# Designing a minibinder for an Alcaligenaceae helix-turn-helix transcriptional regulator

The site on this regulator mixes an exposed tryptophan and small hydrophobic patches with hydroxyl, amide and charged side chains. A binder has to cover the greasy parts without leaving their polar neighbours short of partners. All structures here are computed, and the effect of each sequence change is judged from the modelled interface rather than measured.

Target sequence: MTTQETTTTNSANHNSKGDLLLARYARNCIEQHYGKLQSLSDLAALLRTDPALLDCAVQKVCGKNVASLLAETRFLAAQRLLVQSSLTLNEISAAVGFEHTSEFAVAFHDYVGVNPWSFRQSPYHEIIHVIQGDMF

Starting binder: MTELKKLLEELKEAEKKGPEEMFKVHLKVIKFPYSEFDEITDEEDKEATKLQKEQIKQLEKDEKLRKEILKAMQ

Folding the sequences together gives this model.
Amino acid sequence: MTTQETTTTNSANHNSKGDLLLARYARNCIEQHYGKLQSLSDLAALLRTDPALLDCAVQKVCGKNVASLLAETRFLAAQRLLVQSSLTLNEISAAVGFEHTSEFAVAFHDYVGVNPWSFRQSPYHEIIHVIQGDMF
Amino acid sequence: MTELKKLLEELKEAEKKGPEEMFKVHLKVIKFPYSEFDEITDEEDKEATKLQKEQIKQLEKDEKLRKEILKAMQ
């Protein structure tokens, strides 16, 4: 529940040691398992913690919820696979955790601004470098 | 014939006609409908990727067309 936490938590100890550790475990787990994790519930089960507590800690520490962090990790990985590998769209969509390539394509376009098939082309990489500021 | 197979034939024909025609077909790649992505086979994807890489290398040599492709992505 998004309203589980109150302003009291924010005023008393904004980023407790417990919140920092849980958010760190969450990020590490997402980096290792983003292809298999589908939801907050999956991550909470893997970390053996309460989903609401987990999502609250991640939001406090990272400024975004678990769903957003997972999506970000998936699309960064997808971009690397599209540019640096010969994997097909079906293989990449499965690798980053989508059951259907059309769903991957829509979500990728929403994040990146172009469909993944177009992104693979050399001229399109320049837009991504500017938007994300990342180095390949 | 699927939309991807139609597009692949267009890419092959456009290559024979030159970079302006190749650019027009690559605009269609940029706007390829999401509903068609589930119908793409691995074999079609590999063929399309090969053709695109070869043709994009030719288009990148034309600075005007390279800028137009980048503009169309926005």
């Amino acid at each position: 529940m998004t309203t589980q936490e109150t302003t009291t938590t924010n005023s008393a100890n904004h980023n407790s040691k417990g919140d920092l550790l849980l958010a760190r475990y969450a990020r590490n787990c997402i980096e290792q398992h983003y292809g298999k994790l589908q939801s907050l519930s999956d991550l909470a089960a893997l970390l053996r913690t309460d989903p609401a507590l987990l999502d609250c800690a991640v939001q406090k520490v990272c400024g975004k919820n678990v769903a957003s962090l997972l999506a970000e990790t998936r699309f960064l990985a997808a971009q690397r696979l599209l540019v640096q590998s010969s994997l097909t769209l079906n293989e990449i969509s499965a690798a980053v955790g989508f059951e259907h390539t059309s769903e991957f394509a829509v979500a990728f376009h929403d994040y990146v601004g172009v469909n993944p098939w177009s992104f693979r082309q050399s001229p399109y990489h320049e837009i991504i470098h500017v938007i994300q500021g990342d180095m390949f | 014939m699927t939309e991807l197979k139609k597009l692949l034939e267009e890419l092959k024909e456009a290559e024979k006609k030159g970079p302006e025609e190749m650019f027009k077909v690559h605009l269609k790649v940029i706007k390829f409908p999401y509903s068609e992505f589930d119908e793409i086979t691995d074999e079609e994807d590999k063929e399309a990727t090969k053709l695109q890489k070869e043709q994009i290398k030719q288009l990148e040599k034309d600075e005007k067309l390279r800028k137009e492709i980048l503009k169309a992505m926005q």

Residues numbered up to 74 belong to the binder, and all higher numbers belong to the target. Each mutant is made from, and compared with, the incumbent: the best design so far.

## 1. Tyr34His, Phe37Lys, Asp42Leu

With Tyr34His, Phe37Lys and Asp42Leu, predicted affinity falls steeply, and no reliable complex emerges. In the starting design, Phe37 in helix 3 lies among target Leu89, Ala105, Pro116 and Trp117, a plausibly poor home for a charge. Leucine also cannot keep Asp42's hydrogen bonds to Thr88 and Asn90, and histidine shrinks the ring at 34. Any of these could contribute.

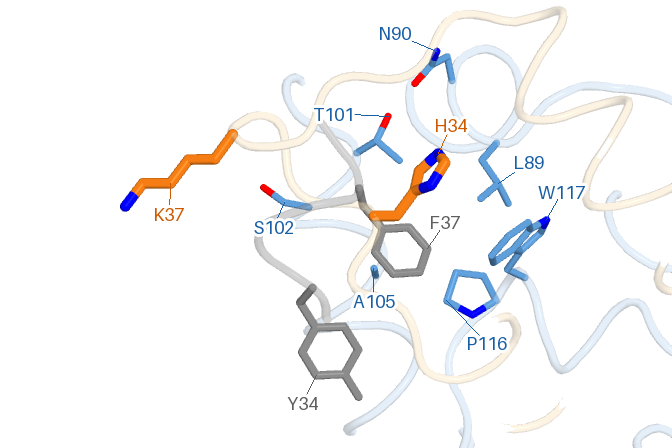
Phe37Lys and Tyr34His overlaid on the earlier pose near Leu89, Ala105 and Trp117, with old side chains gray, new ones orange and target residues blue. In every panel, a dashed line is a polar contact in that particular model; the text counts only contacts that most of the models share.

## 2. Ile30Phe, Ile56Val

The mutant carrying Ile30Phe and Ile56Val is predicted to bind worse, and its placement is uncertain. Ile30 in helix 2 touches target Tyr124 and hydrogen-bonds to Asn115 through its backbone, while Ile56 in helix 4 rests on Pro123. The ring may crowd the first site, or valine may fall short of the second.

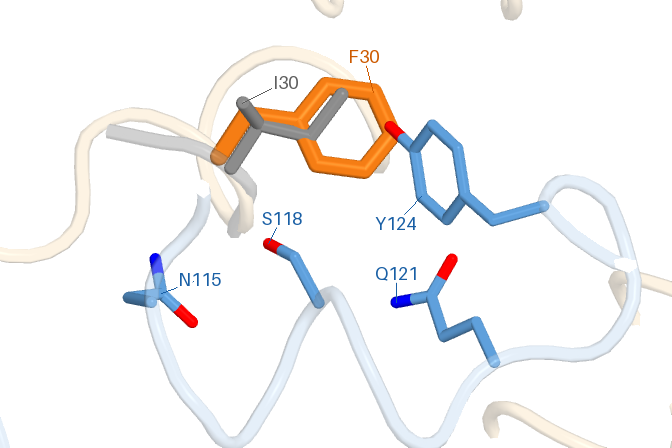
Ile30Phe near target Asn115, Ser118, Gln121 and Tyr124.

## 3. Tyr34Ile

Tyr34Ile alone is expected to hurt, and it leaves no dependable pose. The tyrosine lies against target Ala105, Val106, His109 and Asn115, hydrogen-bonding to His109. Short, β-branched isoleucine may fit this stretch poorly.

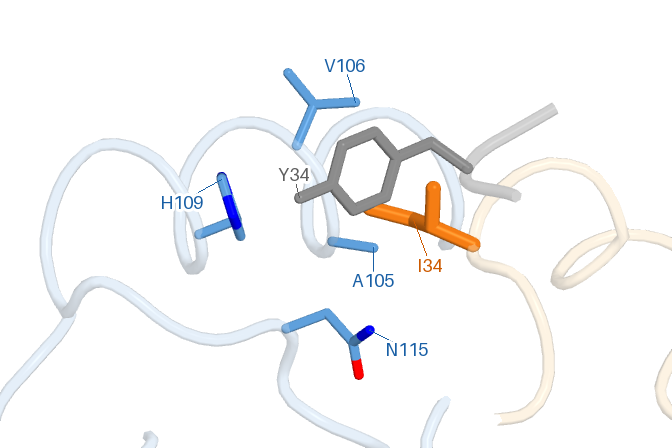
Tyr34Ile beside target Ala105, Val106, His109 and Asn115.

## 4. Phe37Trp, Ile56Phe, Leu70Lys

For Phe37Trp, Ile56Phe and Leu70Lys together, the predicted effect is strongly negative, with no trustworthy docking. Larger rings may overfill the sites at 37 and 56, while lysine puts a charge where Leu70 in helix 5 covers target Pro123 and Ile127.

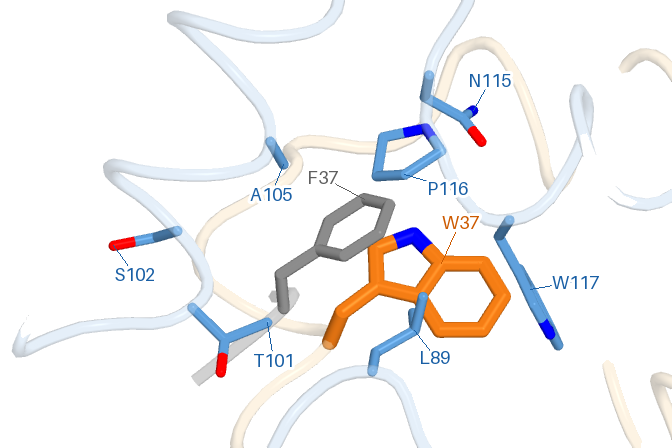
Phe37Trp laid onto the earlier pose among target Leu89, Ala105, Pro116 and Trp117.

## 5. Thr49Val

Thr49Val gives a much poorer predicted binder that cannot be placed with confidence. Thr49 in helix 4 hydrogen-bonds to target Arg120. Valine keeps the shape but trades the hydroxyl for a methyl, which suggests that the polar group matters.

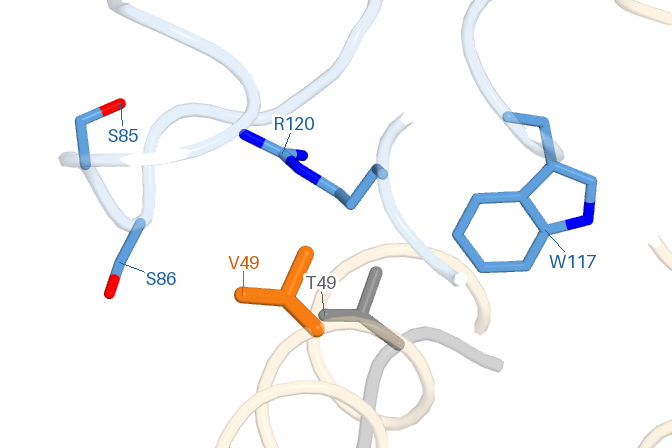
Thr49Val near target Ser85, Ser86, Trp117 and Arg120.

## 6. Tyr34Met, Ile56Met

Predicted affinity rises with Tyr34Met and Ile56Met, and this mutant becomes the incumbent. Met34 keeps contact with target Ala105, His109 and Asn115 without tyrosine's hydrogen bond, while Met56 only grazes Gln121 and Pro123. Elsewhere, Val29's backbone bond moves from Asn115 to Trp117, and Ile40 joins the packing on Trp117. Flexible, unbranched side chains may let the binder settle better, though neither replacement can be credited alone.

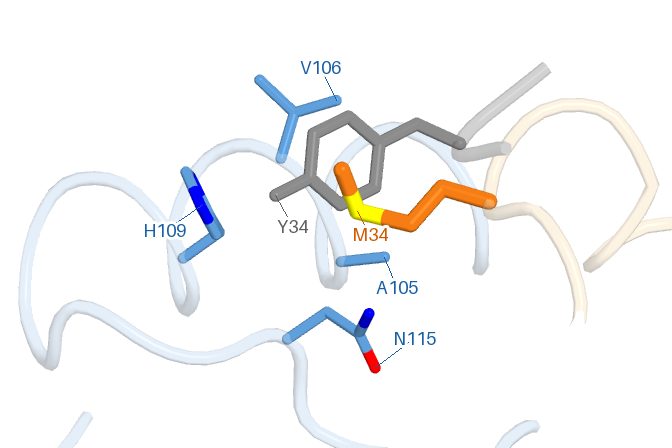
Tyr34Met beside target Ala105, Val106, His109 and Asn115.

## 7. Phe37His, Glu60Ile, Ile69Leu

Combining Phe37His, Glu60Ile and Ile69Leu is expected to hurt badly. The binder shifts, and although Ile60 reaches target Glu126 and Ile127, Leu69 loses Pro123 and His37 holds no stable contact. The smaller, more polar ring probably suits the Leu89 and Trp117 patch poorly.

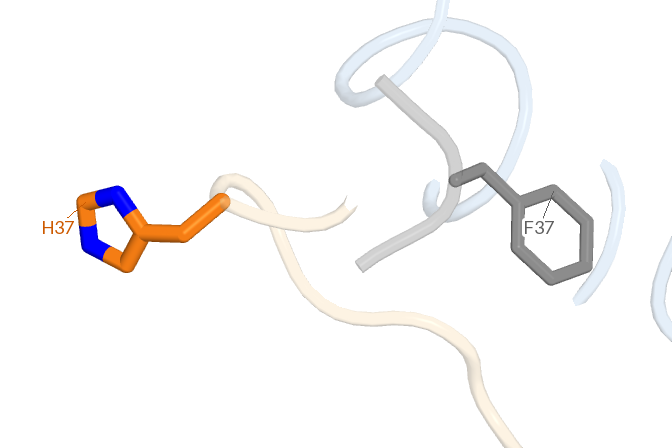
Phe37His, with the old binder laid onto the new pose and no target residue near enough to draw.

## 8. Ile40Ala, Thr49Asn, Gln52Lys

Ile40Ala, Thr49Asn and Gln52Lys make a mutant that is predicted to bind far worse, with no credible pose. Alanine removes most of the loop side chain that covers target Trp117. The other replacements stay polar but change the groups meeting Arg120 and Gln121, so the cause remains open.

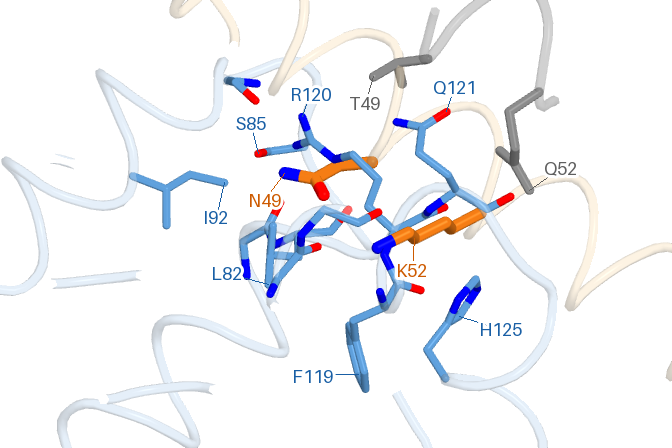
Gln52Lys and Thr49Asn laid onto the earlier pose near target Trp117, Arg120 and Gln121.

## 9. Lys46Arg, Gln52Arg, Glu60Leu

The predicted effect of Lys46Arg, Gln52Arg and Glu60Leu is positive, and all are carried forward. Along helix 4, Arg46 keeps target Thr88 and adds a salt bridge to Glu91. Arg52, where glutamine simply leaned on Gln121, hydrogen-bonds to that residue and the Arg120 backbone and pairs with Glu126. Leu60 covers Glu126 and Ile127, whereas the glutamate merely brushed Pro123. Better charge matching and added packing may both contribute.

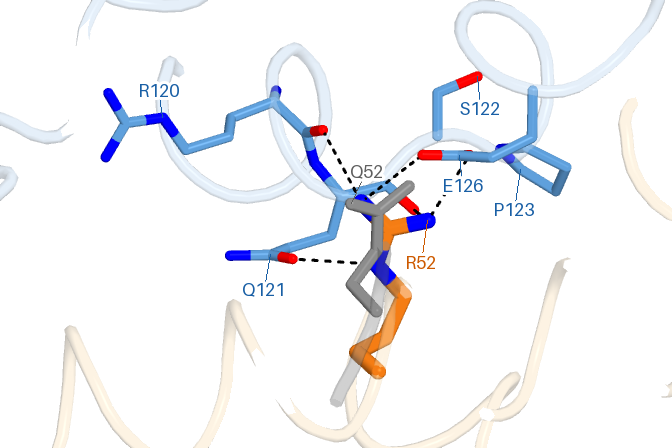
Gln52Arg near target Arg120, Gln121, Pro123 and Glu126.

## 10. Phe37His, Lys53Arg

Pairing Phe37His with Lys53Arg yields a poorer predicted binder. Lys53 hardly meets the target, whereas Arg53 hydrogen-bonds to the backbone of Leu82, Val83 and Ser85, though close to the like charge of Arg120. His37 again loses phenylalanine's packing, and Asp38 releases Ser102. The new bonds apparently do not compensate.

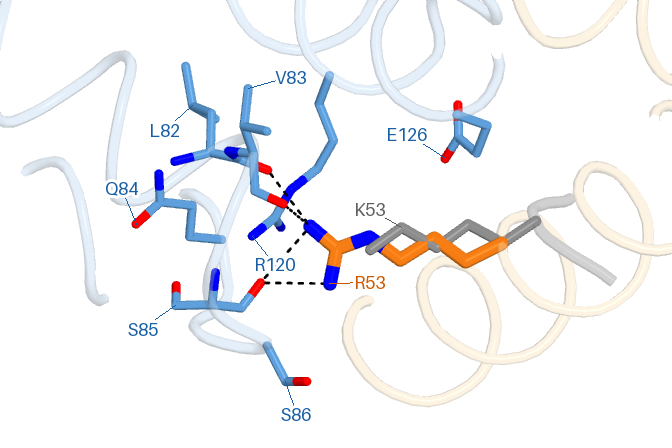
Lys53Arg near target Leu82, Val83, Ser85 and Arg120.

## 11. Leu60Arg

Predicted affinity falls sharply with Leu60Arg. Arginine forms a salt bridge to target Glu126 but gives up leucine's packing on Glu126 and Ile127, and Val29 and Ile30 lose contacts too. Nonpolar cover seems worth more here than another ion pair with a glutamate that Arg52 already engages.

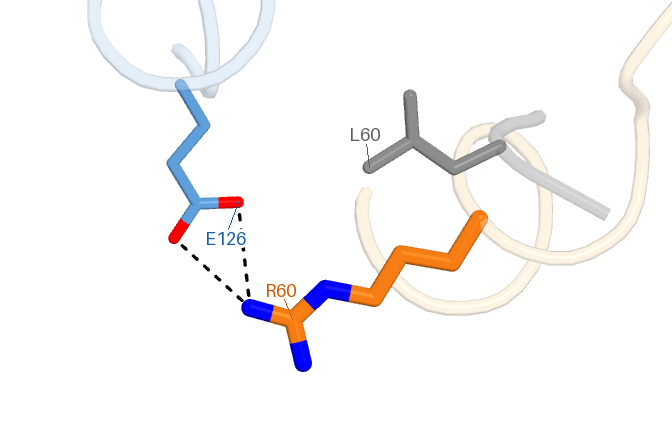
Leu60Arg beside target Glu126, with the old binder laid onto the new pose.

## 12. Lys5Glu

Lys5Glu leaves predicted binding essentially unchanged, and the incumbent stays. Neither side chain at this helix 1 position holds a lasting target contact, which may explain why the charge reversal is tolerated despite a few losses elsewhere.

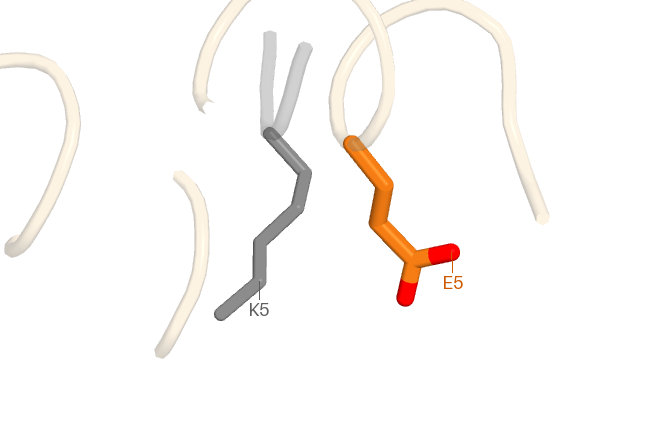
Lys5Glu, with no target residue near enough to draw.

## 13. Val29Thr

The Val29Thr mutant is predicted to bind worse. Threonine keeps the backbone hydrogen bond to target Trp117 but loses valine's packing on it, and neighbouring Ile30 leaves Gln121 and Pro123. A hydroxyl is probably a poor substitute for a methyl against the indole.

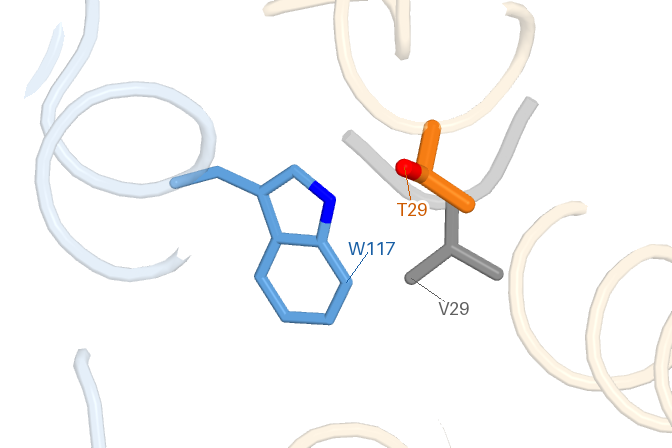
Val29Thr beside target Trp117.

## 14. Phe32Tyr, Asp45Tyr, Arg46Tyr

Together, Phe32Tyr, Asp45Tyr and Arg46Tyr have a strongly negative predicted effect, and the pose becomes unreliable. Phe32 and Asp45 both touch target Trp117, Asp45 hydrogen-bonds to the Leu89 backbone, and Arg46 pairs with Glu91. Bulky neutral rings at 45 and 46 would likely disrupt this polar network, while position 32 gains a hydroxyl near the indole.

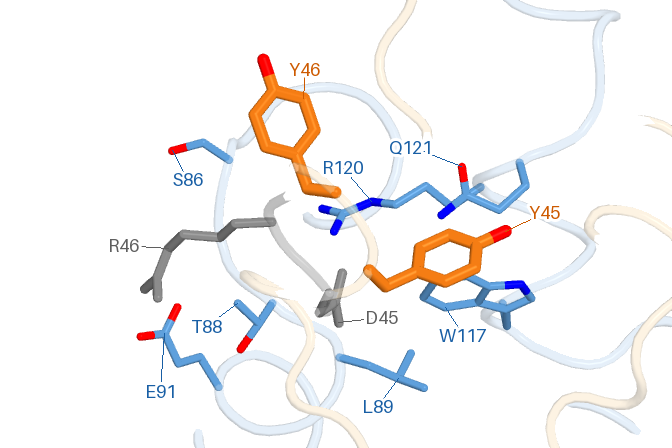
Asp45Tyr and Arg46Tyr laid onto the earlier pose near target Thr88, Leu89, Glu91 and Arg120.

## 15. Leu70Ile

Leu70Ile produces a better predicted binder and becomes the incumbent. Both isomers rest on target Ile127, so the local contact does not explain the gain. Leu60 now reaches Val130 and Ile30 meets Ser122, while Phe37 leaves Pro116, which suggests a subtle reseating.

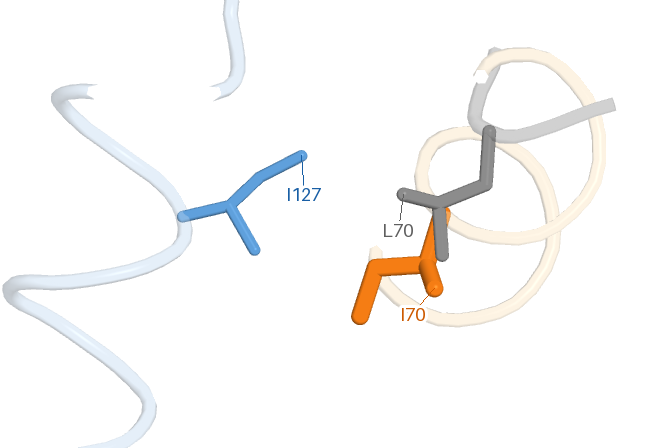
Leu70Ile beside target Ile127.

## 16. Met22Gln

Met22Gln is expected to hurt severely. Neither residue has a steady target contact, yet the binder moves: Val29's backbone bond returns from Trp117 to Asn115, and Ile30 leaves Gln121 and Ser122. Methionine may support helix 2 within the binder's fold, but the contacts do not establish this.

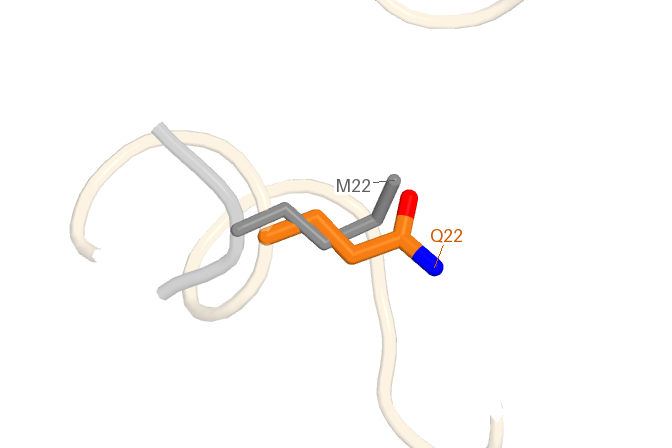
Met22Gln, with the old binder laid onto the new pose and no target residue near enough to draw.

## 17. Leu4Ile, Ala48Met

With Leu4Ile and Ala48Met, predicted affinity falls. Ile4 keeps leucine's contact with target Trp117, and Met48 presses on the ring that alanine only skimmed. However, Asp38 loses its hydrogen bonds to Ser102, and Ile40 its backbone bond to Asn90. Extra bulk may lever these polar contacts apart.

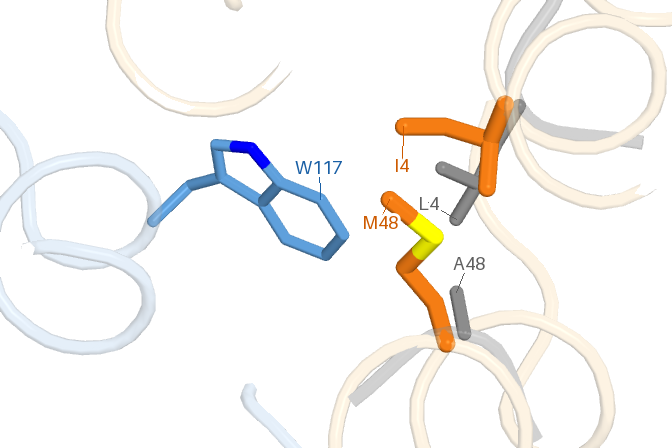
Leu4Ile and Ala48Met beside target Trp117.

## The final design and what the target wants

The best design overall is mutant 15, carrying Tyr34Met, Lys46Arg, Gln52Arg, Ile56Met, Glu60Leu and Leu70Ile. It is predicted to bind far better than the start, with a confidently modelled interface.

Final binder: MTELKKLLEELKEAEKKGPEEMFKVHLKVIKFPMSEFDEITDEEDREATKLRKEQMKQLLKDEKLRKEIIKAMQ

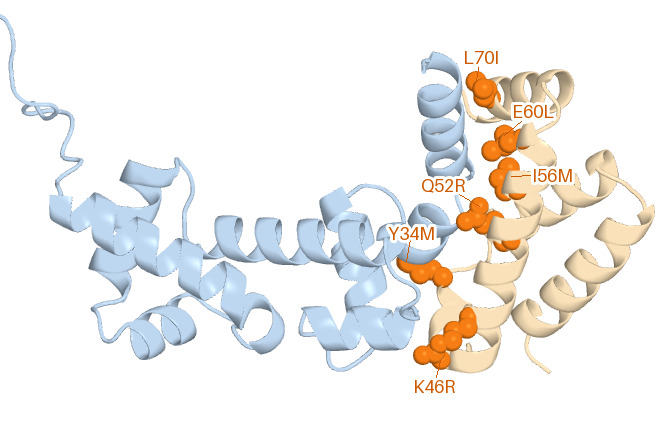
The final complex, with the target pale blue, the binder pale orange and side chains that differ from the start as orange spheres.

The predictions favor nonpolar cover for target Trp117 from Leu4, Val29, Phe32, Phe37 and Ile40, with Phe37 also reaching Leu89 and Ala105. They favor aliphatic side chains at 60 and 70 against Ile127, and the methionines at 34 and 56 as a pair.

Between these patches, the favored design is polar. Asp38 meets Ser102, Asp42 meets Thr88 and Asn90, Asp45 meets Arg120, and Thr49 meets Gln121, while arginines at 46 and 52 pair with Glu91 and Glu126.

The predictions argue against removing the hydroxyl at 49, adding one at 29, or placing arginine at 60, isoleucine at 34 or glutamine at 22. Every mutant that replaces Phe37 also fares worse, although each carries other changes. A new salt bridge or added bulk is not expected to help when it displaces existing contacts.